# An antibody Fv against a gammaproteobacterial cyclase

Target, a cyclase from Gammaproteobacteria: MNTMVMIEINNGTFDDWKKGFDDLADQRAQFSRNAKVGKIDDNTAIVVVDVFDPAGMMAMFNSDAAKKMAEEMGVVRTPYKLQEMG

Starting Fv: VH: EVQLVESGGGLVQPGGSLRLSCAASGFTFSDYFMHWVRQAPGKGLEWVASIVPDTGDTYYADSVKGRFTISADTSKNTAYLQMNSLRAEDTAVYYCARTDLWDFGRGFDYWGQGTLVTVSS VL: DIQMTQSPSSLSASVGDRVTITCRASQSFYNLFAWYQQKPGKAPKLLIYSASTLESGVPSRFSGSRSGTDFTLTISSLQPEDFATYYCQQDEWGPSFTFGQGTKVEIK

A model of the two together, with the target as the first chain:
Amino acid sequence: MNTMVMIEINNGTFDDWKKGFDDLADQRAQFSRNAKVGKIDDNTAIVVVDVFDPAGMMAMFNSDAAKKMAEEMGVVRTPYKLQEMG
Amino acid sequence: EVQLVESGGGLVQPGGSLRLSCAASGFTFSDYFMHWVRQAPGKGLEWVASIVPDTGDTYYADSVKGRFTISADTSKNTAYLQMNSLRAEDTAVYYCARTDLWDFGRGFDYWGQGTLVTVSS
Amino acid sequence: DIQMTQSPSSLSASVGDRVTITCRASQSFYNLFAWYQQKPGKAPKLLIYSASTLESGVPSRFSGSRSGTDFTLTISSLQPEDFATYYCQQDEWGPSFTFGQGTKVEIK
């Protein structure tokens, strides 16, 4: 796992967001694998994932569909690079 | 150790062309998003174009679409900006900069020292 | 299309002053926000990325914060070397990048 994304959901619930997240699973699989989703609360999620094509990930998140879903639910994403503890 | 060196700037007439180069060293070029950012005299920073060298994906500001072409040669660790149909408002210092593709929040962590383009009749 | 409003466009301050610079984005889907310092005749230098993370080698008197679409750079005790122009940048994870218009921090 090399990437964690903190998801703020400002106009919706975790379940609303999770449904949209699951609907994009096939697209997401083209540039990442092994996604794990954690619910922090009804307005906060964490995704831990192994991204192997960061350019493809950028393209998906800037698509009209992804932007529309984010606007509707007020989603703000904060990505973090994960490193092995040495 | 990291270096970005811009070249190719100069004086050109409106409607003319120039090609800028950004020679990179001290890092794995294919791991980085490469950018051109310009600054007109006495003005702020304006993003111009970006390229993912490994995939060839390109992105442009609206102000330069159709006139400028960004490219990269991974064998030479060099990004290029081909500027055609130049206008007076394109007069600026042109910086190249990089962003780690694998660290999405990092910003433009290294900048070259820039090359001056002057477009004057 | 993201618009950035940076304020103030200039300010005068004394050594030791607390300085605050603000950028407001018209929208934000990512907490990917950077602050740059530029001195005359020099390239910009990254100070802060991801809204609040200090770049290596940047003094701890610099800090950044976010509230919604409002982003703030603070210099807790201004030093002589901090007189410069500061730019905010919104990064929507590519494919576009937007800079604020800049804030010139001047002596007195």
């Amino acid at each position: 796992m090399n990437t964690m994304v903190m998801i703020e959901i400002n106009n919706g619930t975790f379940d609303d967001w999770k449904k949209g997240f699951d609907d994009l699973a096939d697209q997401r699989a083209q540039f990442s694998r092994n996604a794990k989703v954690g619910k922090i609360d009804d307005n906060t999620a964490i995704v831990v994932v192994d991204v192997f094509d960061p350019a493809g990930m950028m393209a998906m998140f800037n698509s009209d569909a992804a932007k529309k879903m984010a606007e509707e639910m007020g989603v703000v994403r904060t990505p973090y690079k994960l490193q092995e503890m040495g | 150790e990291v270096q970005l060196v811009e070249s190719g700037g100069g004086l050109v007439q409106p409607g003319g062309s120039l090609r800028l180069s950004c020679a990179a060293s001290g890092f794995t070029f294919s791991d980085y998003f490469m950018h051109w950012v310009r600054q007109a005299p006495g003005k702020g920073l304006e993003w111009v174009a970006s390229i993912v060298p490994d995939t060839g994906d390109t992105y442009y500001a609206d102000s330069v679409k159709g006139r400028f072409t960004i490219s990269a040669d991974t064998s030479k660790n060099t990004a290029y900006l081909q500027m055609n149909s130049l206008r007076a408002e394109d007069t600026a210092v042109y910086y190249c900069a990089r962003t780690d593709l694998w660290d999405f929040g990092r910003g433009f962590d290294y900048w070259g020292q820039g090359t001056l383009v002057t477009v004057s009749s | 299309d993201i618009q950035m409003t940076q304020s103030p466009s200039s300010l005068s301050a004394s050594v030791g002053d607390r300085v605050t610079i603000t950028c407001r984005a018209s929208q934000s889907f990512y907490n990917l926000f950077a602050w740059y310092q530029q001195k005359p005749g020099k390239a910009p230098k990254l100070l802060i990325y991801s809204a609040s993370t200090l770049e290596s080698g940047v003094p701890s008197r610099f800090s950044g914060s976010r509230s919604g679409t409002d982003f703030t750079l603070t210099i807790s005790s201004l030093q002589p070397e901090d007189f410069a122009t500061y730019y905010c940048q919104q990064d929507e994870w590519g494919p576009s990048f937007t800079f604020g218009q800049g804030t010139k921090v001047e002596i007195k």

The site combined a helical face, including Pro54, Met58, Phe61 and Asn62, with a strand running from Val75 to Lys81. Binder residues carry the prefix H: or L: for the heavy or light chain and are numbered sequentially along each; unprefixed residues belong to the target. All structures and binding effects described here were computed, and none was measured.

## The light chain between helix and strand

The first variant combined L:p.Tyr30Trp and L:p.Gly94Phe. The tyrosine had rested against Phe61 and Arg77, while the glycine made a backbone hydrogen bond to Asn62. The pair was predicted to boost binding and became the working design. L:Trp30 added Met58, Pro79 and a hydrogen bond to Asn62, while L:Phe94 kept the backbone bond and covered Ala55, Met58 and Ala59. Burying more nonpolar surface probably helped, though neither ring could be credited alone.

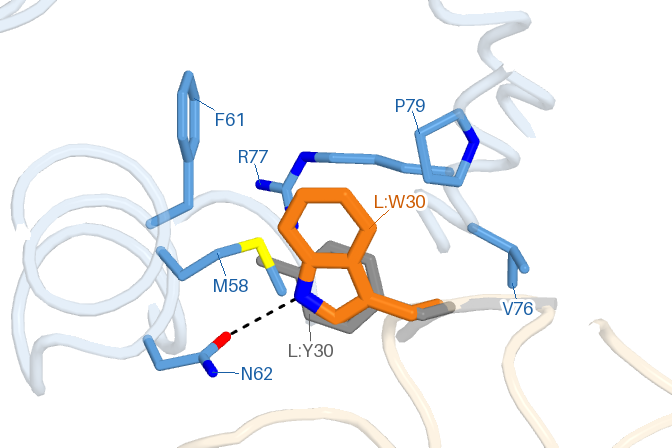
L:p.Tyr30Trp near Met58, Phe61, Asn62 and Arg77, with the old side chain gray, the new one orange and target residues blue. Each close-up shows one of several predicted models, with close polar atoms joined by dashes; the text goes by what most predictions agree on, which may be fewer bonds.

Next, L:p.Trp30Asp replaced that broad ring, and L:p.Asn31Ser changed a residue that touched Thr78 and bonded backbone to backbone with Arg77. A large predicted loss followed, and the working design stood. L:Asp30 formed a salt bridge and hydrogen bond with Arg77 but left the helix, while L:Ser31 only grazed the strand. Weakening both holds together may have outweighed the new charge pair.

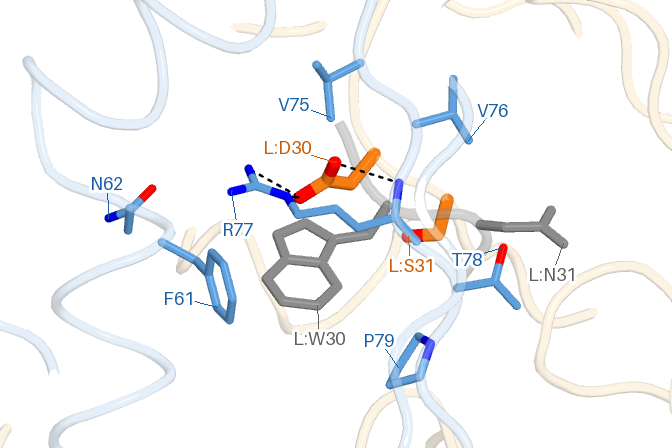
L:p.Trp30Asp and L:p.Asn31Ser beside Phe61, Asn62, Arg77 and Thr78.

## CDR-H3 and the surface around Pro79

H:p.Tyr59Ser removed a ring that brushed Ala55, and H:p.Asp100Glu lengthened the salt-bridge partner of Lys81. Together they were predicted to diminish binding and were dropped. The bridge survived, but H:Ser59 made no lasting contact and L:Phe94 lost Met58. The tyrosine may have supported neighboring side chains, although the contacts did not settle the cause.

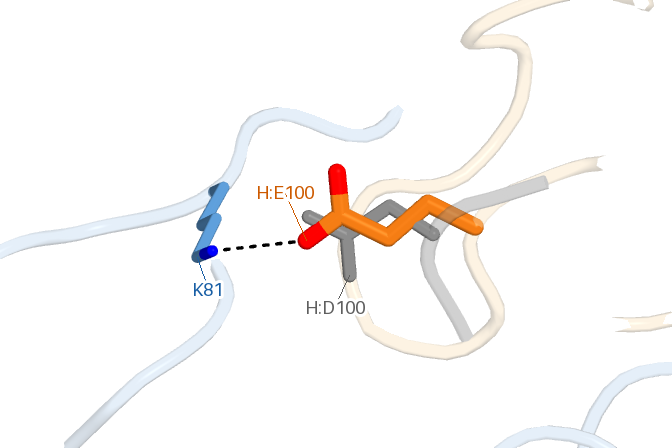
H:p.Asp100Glu opposite Lys81.

H:Asp103 lay against Lys81, and H:Phe104 spanned Thr3, Pro54, Met57, Met58 and Pro79. Introducing H:p.Asp103Arg and H:p.Phe104Leu brought a large predicted loss, and neither was kept. The variant could not be placed reliably on the target. A positive charge beside a lysine and a smaller side chain in the hydrophobic patch were both plausible liabilities.

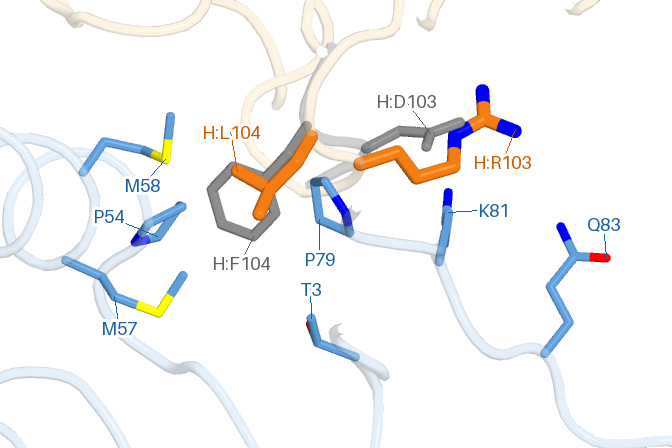
H:p.Asp103Arg and H:p.Phe104Leu, laid onto the earlier design's pose, near Pro54, Met57, Pro79 and Lys81.

In the light chain, L:p.Leu32Ser altered a contact with Pro79, and L:p.Glu92Gly changed a residue with a backbone hydrogen bond to Asn62. This variant was rejected with a predicted loss. The serine scarcely reached Pro79, the glycine held nothing, and L:Trp30 lost Met58 and its bond to Asn62. Trimming these side chains probably loosened the packing around them.

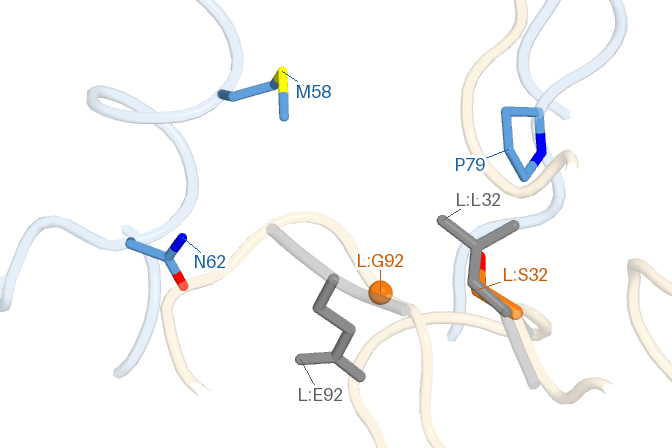
L:p.Leu32Ser and L:p.Glu92Gly near Met58, Asn62 and Pro79.

L:p.Leu32Ala shortened the same leucine, this time alongside L:p.Phe94Val at the ring covering Ala55, Met58 and Ala59. Binding was predicted to diminish, so the working design stayed. Alanine fell short of Pro79, and valine retained only the backbone bond to Asn62. Nonpolar character apparently did not suffice when contact was surrendered without replacement.

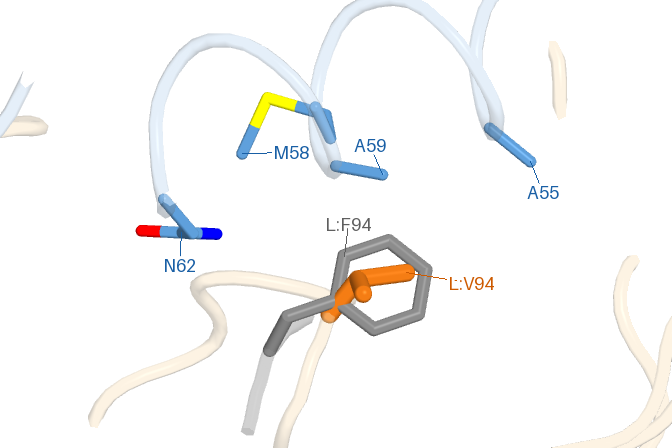
L:p.Phe94Val facing Ala55, Met58, Ala59 and Asn62.

H:p.Tyr59Phe took the hydroxyl from the ring near Ala55, while H:p.Phe104Met put a flexible chain in the patch between Pro54 and Pro79. Although both looked conservative, the predicted loss was large and they were discarded. No dependable bound arrangement emerged, leaving only the conjecture that the patch favored a rigid, flat side chain.

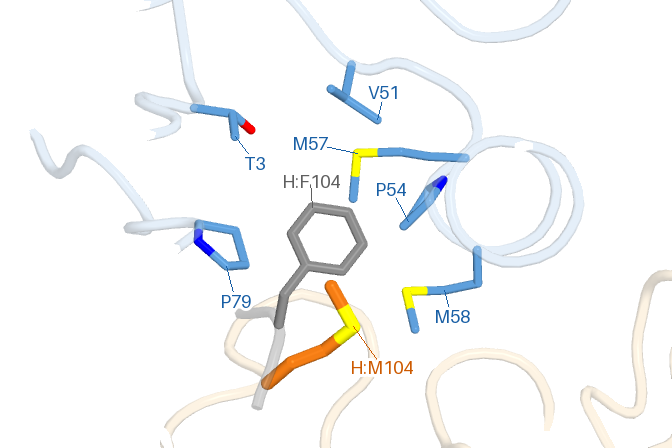
H:p.Phe104Met among Thr3, Pro54, Met57, Met58 and Pro79.

H:p.Asp103Pro and H:p.Phe104Glu again changed the residues facing Lys81 and the hydrophobic patch. They were predicted to diminish binding sharply and were not retained. Proline lay along Pro79, Tyr80 and Lys81, but glutamate only skimmed Pro79, and H:Trp102 traded Phe52 for Thr3 and Val51. A carboxylate, costly to strip of water, was probably a poor substitute for the buried ring.

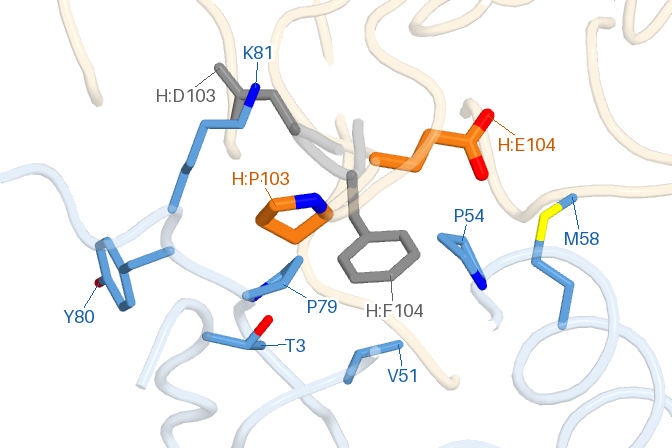
H:p.Asp103Pro and H:p.Phe104Glu near Pro54, Met58, Pro79, Tyr80 and Lys81.

A broader variant carried H:p.Tyr59Gly near Ala55, H:p.Leu101Phe at a Pro54 contact, H:p.Phe104Ile in the patch, and L:p.Phe29Tyr against Lys67, Ala70 and Glu71. It too was set aside, with a large predicted loss. H:Phe101 added Ala55 and Met58, and L:Tyr29 preserved the old contacts, but H:Gly59 touched nothing and H:Ile104 held only Met57 and Pro79. Extra contact nearby seemingly could not compensate for an underfilled patch.

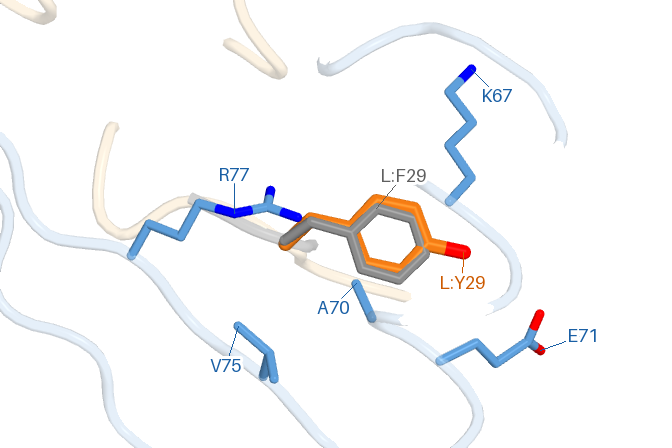
L:p.Phe29Tyr beside Lys67, Ala70, Glu71 and Arg77.

H:p.Tyr59Gln and L:p.Gln27Gly altered glancing contacts with Ala55 and Lys67, respectively; with them came H:p.Asp100Asn at the Lys81 salt bridge and H:p.Phe104Leu in the patch. The outcome was a predicted loss, leaving the working design unchanged. Both glancing contacts vanished, neutral asparagine hardly met Lys81, and leucine missed Thr3 and Met57. Lost charge pairing and thinner packing could each have contributed.

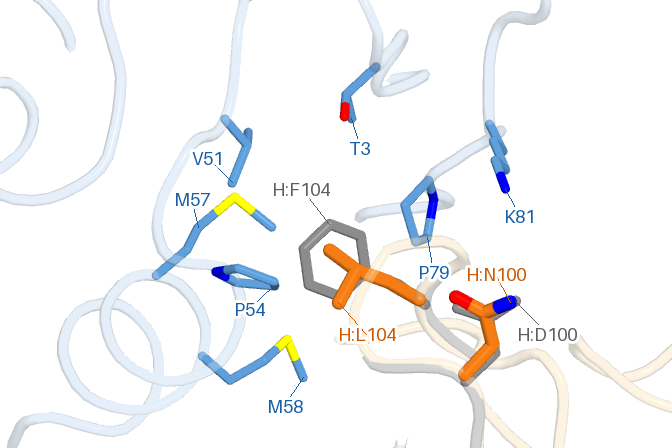
H:p.Asp100Asn and H:p.Phe104Leu near Pro54, Met57, Met58, Pro79 and Lys81.

## CDR-L3 and its neighbors along the helix

H:Trp102 touched Phe52 and Pro54, L:Leu32 met Pro79, L:Glu92 bonded to Asn62, and L:Trp93 covered Pro54, Ala55 and Met58. Combining H:p.Trp102Tyr, L:p.Leu32Tyr, L:p.Glu92Leu and L:p.Trp93Ile was predicted to diminish binding greatly, and all were abandoned. The modelled complex was too uncertain to interpret, so the loss could not be assigned to either tryptophan or to the other positions.

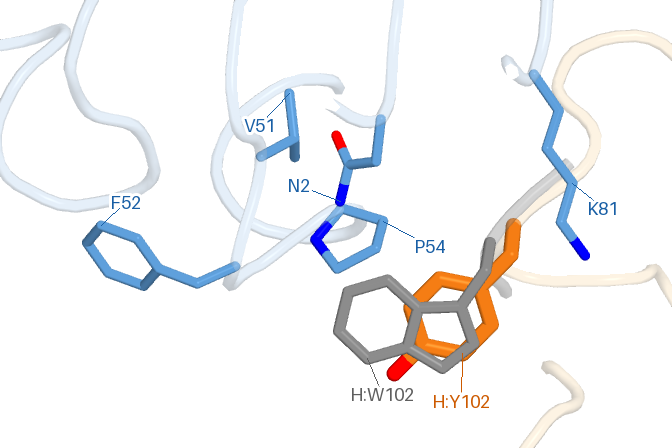
H:p.Trp102Tyr near Val51, Phe52 and Pro54.

L:p.Trp30Asp then returned, removing the ring that spanned helix and strand, now with L:p.Pro95Tyr at a residue just brushing Lys67. This variant gave a predicted gain and became the working design. The pose shifted: L:Asp30 again paired with Arg77, L:Tyr95 lay across Met58, Ala59 and Asn62, and H:Phe33 and H:Tyr59 reached Met58. Unlike the earlier aspartate variant, this one kept L:Asn31, which gained a hydrogen bond to Thr78. The aspartate's value therefore seemed to depend on its company, with the asparagine holding the strand and the tyrosine covering the helix.

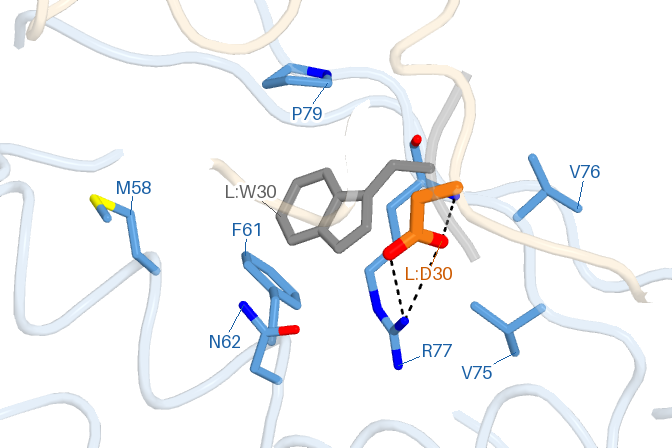
L:p.Trp30Asp near Met58, Phe61, Asn62 and Arg77.

The next variant altered the Lys81 and Arg77 salt bridges with H:p.Asp100Asn and L:p.Asp30Phe, a light touch on Val76 with L:p.Ser28Pro, and the new helix contact with L:p.Tyr95Met. Its predicted loss was large, and it went no further. Both bridges disappeared, although L:Phe30 met Phe61 and Arg77. L:Pro28 still grazed Val76, and L:Met95 kept only Asn62. Giving up charge pairs and helix coverage together was the likely cost.

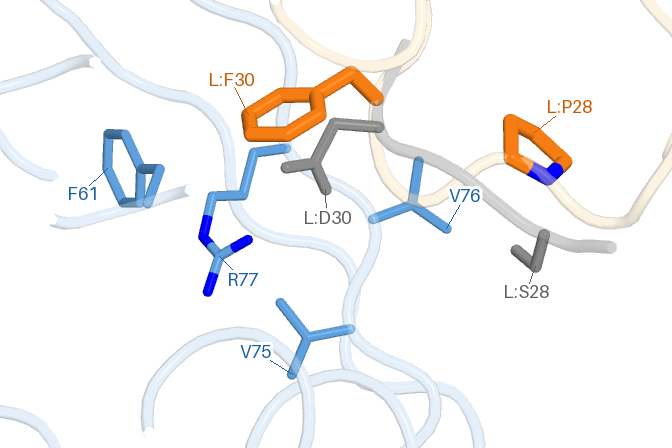
L:p.Ser28Pro and L:p.Asp30Phe beside Phe61, Val76 and Arg77.

## The strand from Val75 to Lys81

H:p.Ser30Asp and L:p.Thr53Asn changed residues with no stable target contact. They were joined by L:p.Ser50Tyr, where serine skimmed Thr78 and Pro79, and L:p.Phe94Gly, where the ring now touched only Met58. Binding was predicted to improve, and all were carried into the working design. L:Tyr50 lay along Thr78, Pro79 and Tyr80 and hydrogen-bonded to the Pro79 backbone. L:Asn53 brushed Tyr80, L:Gly94 brushed Met58, and H:Asp30 remained uninvolved. The tyrosine was the likeliest contributor, though never tested alone, and L:Tyr95 may have made the neighboring phenylalanine dispensable.

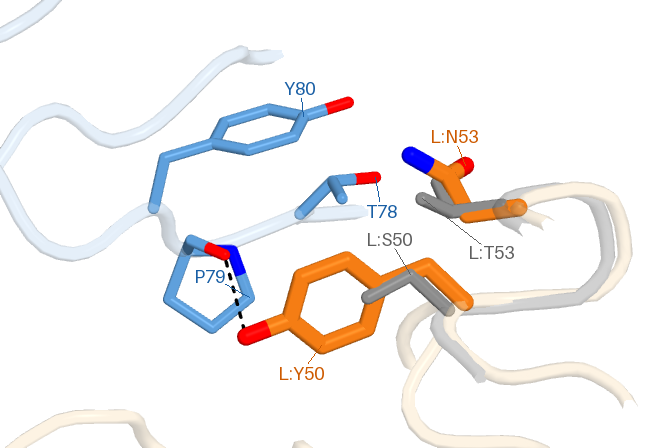
L:p.Ser50Tyr and L:p.Thr53Asn along Thr78, Pro79 and Tyr80.

H:p.Thr55Ile, at a position off the target, was paired with L:p.Leu32Tyr at the Pro79 contact. A large predicted loss ruled the pair out. The isoleucine merely grazed Ala55. The tyrosine added Phe61, but L:Trp93 lost Pro79, L:Tyr95 lost Ala59, and a salt bridge between L:Glu92 and Lys67 broke. The larger ring may have crowded its neighbors.

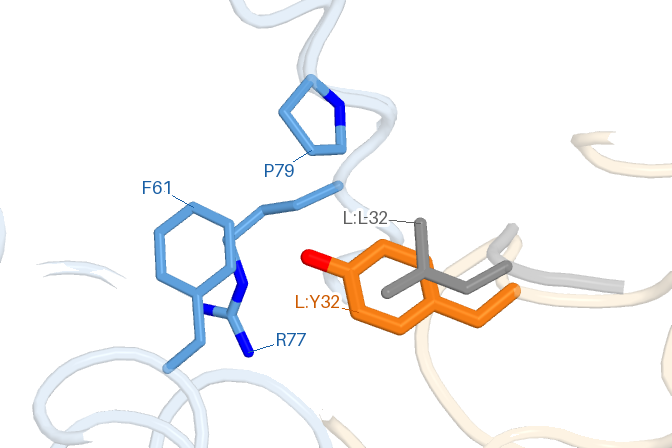
L:p.Leu32Tyr among Phe61, Arg77 and Pro79.

H:p.Asp103Pro and L:p.Asp30Thr replaced the aspartates facing Lys81 and Arg77. They were predicted to diminish binding substantially and were not adopted. Proline again lined Pro79, Tyr80 and Lys81, but H:Asp100 lost its salt bridge, H:Leu101 left Pro54, and H:Trp102 left Phe52. Threonine gave up Arg77 and only brushed Val76. Proline probably distorted CDR-H3 while the light chain lost its own charge pair.

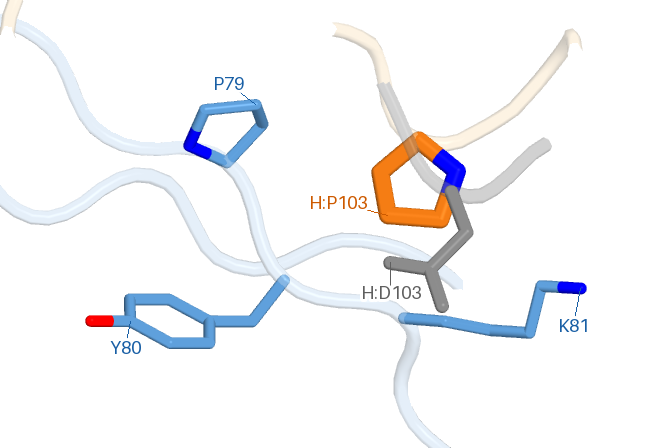
H:p.Asp103Pro against Pro79, Tyr80 and Lys81.

## What the cyclase surface favored

The best design was the variant that introduced L:Tyr50. It had a confidently modelled interface and a large predicted gain over the start, from which it differed by H:p.Ser30Asp, L:p.Tyr30Asp, L:p.Ser50Tyr, L:p.Thr53Asn and L:p.Pro95Tyr.

Final Fv: VH: EVQLVESGGGLVQPGGSLRLSCAASGFTFDDYFMHWVRQAPGKGLEWVASIVPDTGDTYYADSVKGRFTISADTSKNTAYLQMNSLRAEDTAVYYCARTDLWDFGRGFDYWGQGTLVTVSS VL: DIQMTQSPSSLSASVGDRVTITCRASQSFDNLFAWYQQKPGKAPKLLIYYASNLESGVPSRFSGSRSGTDFTLTISSLQPEDFATYYCQQDEWGYSFTFGQGTKVEIK

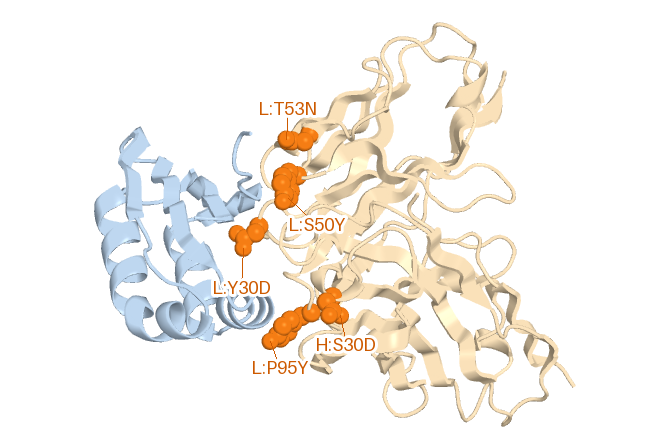
The final complex, with the target pale blue, the binder pale orange and side chains differing from the start as orange spheres.

The predictions favored broad hydrophobic coverage of the region from Phe52 to Phe61 and of Pro79, supplied by H:Leu101, H:Trp102, H:Phe104, L:Trp93 and L:Tyr95, with a medium-sized leucine at L:32. Along the strand, they favored aspartates at L:30 and H:100 opposite Arg77 and Lys81, asparagine at L:31 for hydrogen bonding, and tyrosine at L:50 for both packing and a backbone bond. L:Glu92 linked Asn62 and Lys67.

Because mutations always came in groups, the cautions rested on recurring patterns. The predictions disfavored replacing H:Phe104 or H:Tyr59, shrinking or enlarging L:Leu32, neutralizing H:Asp100, and putting proline or arginine at H:103. Removing a light-chain ring from the helix was tolerated only when another ring covered that face.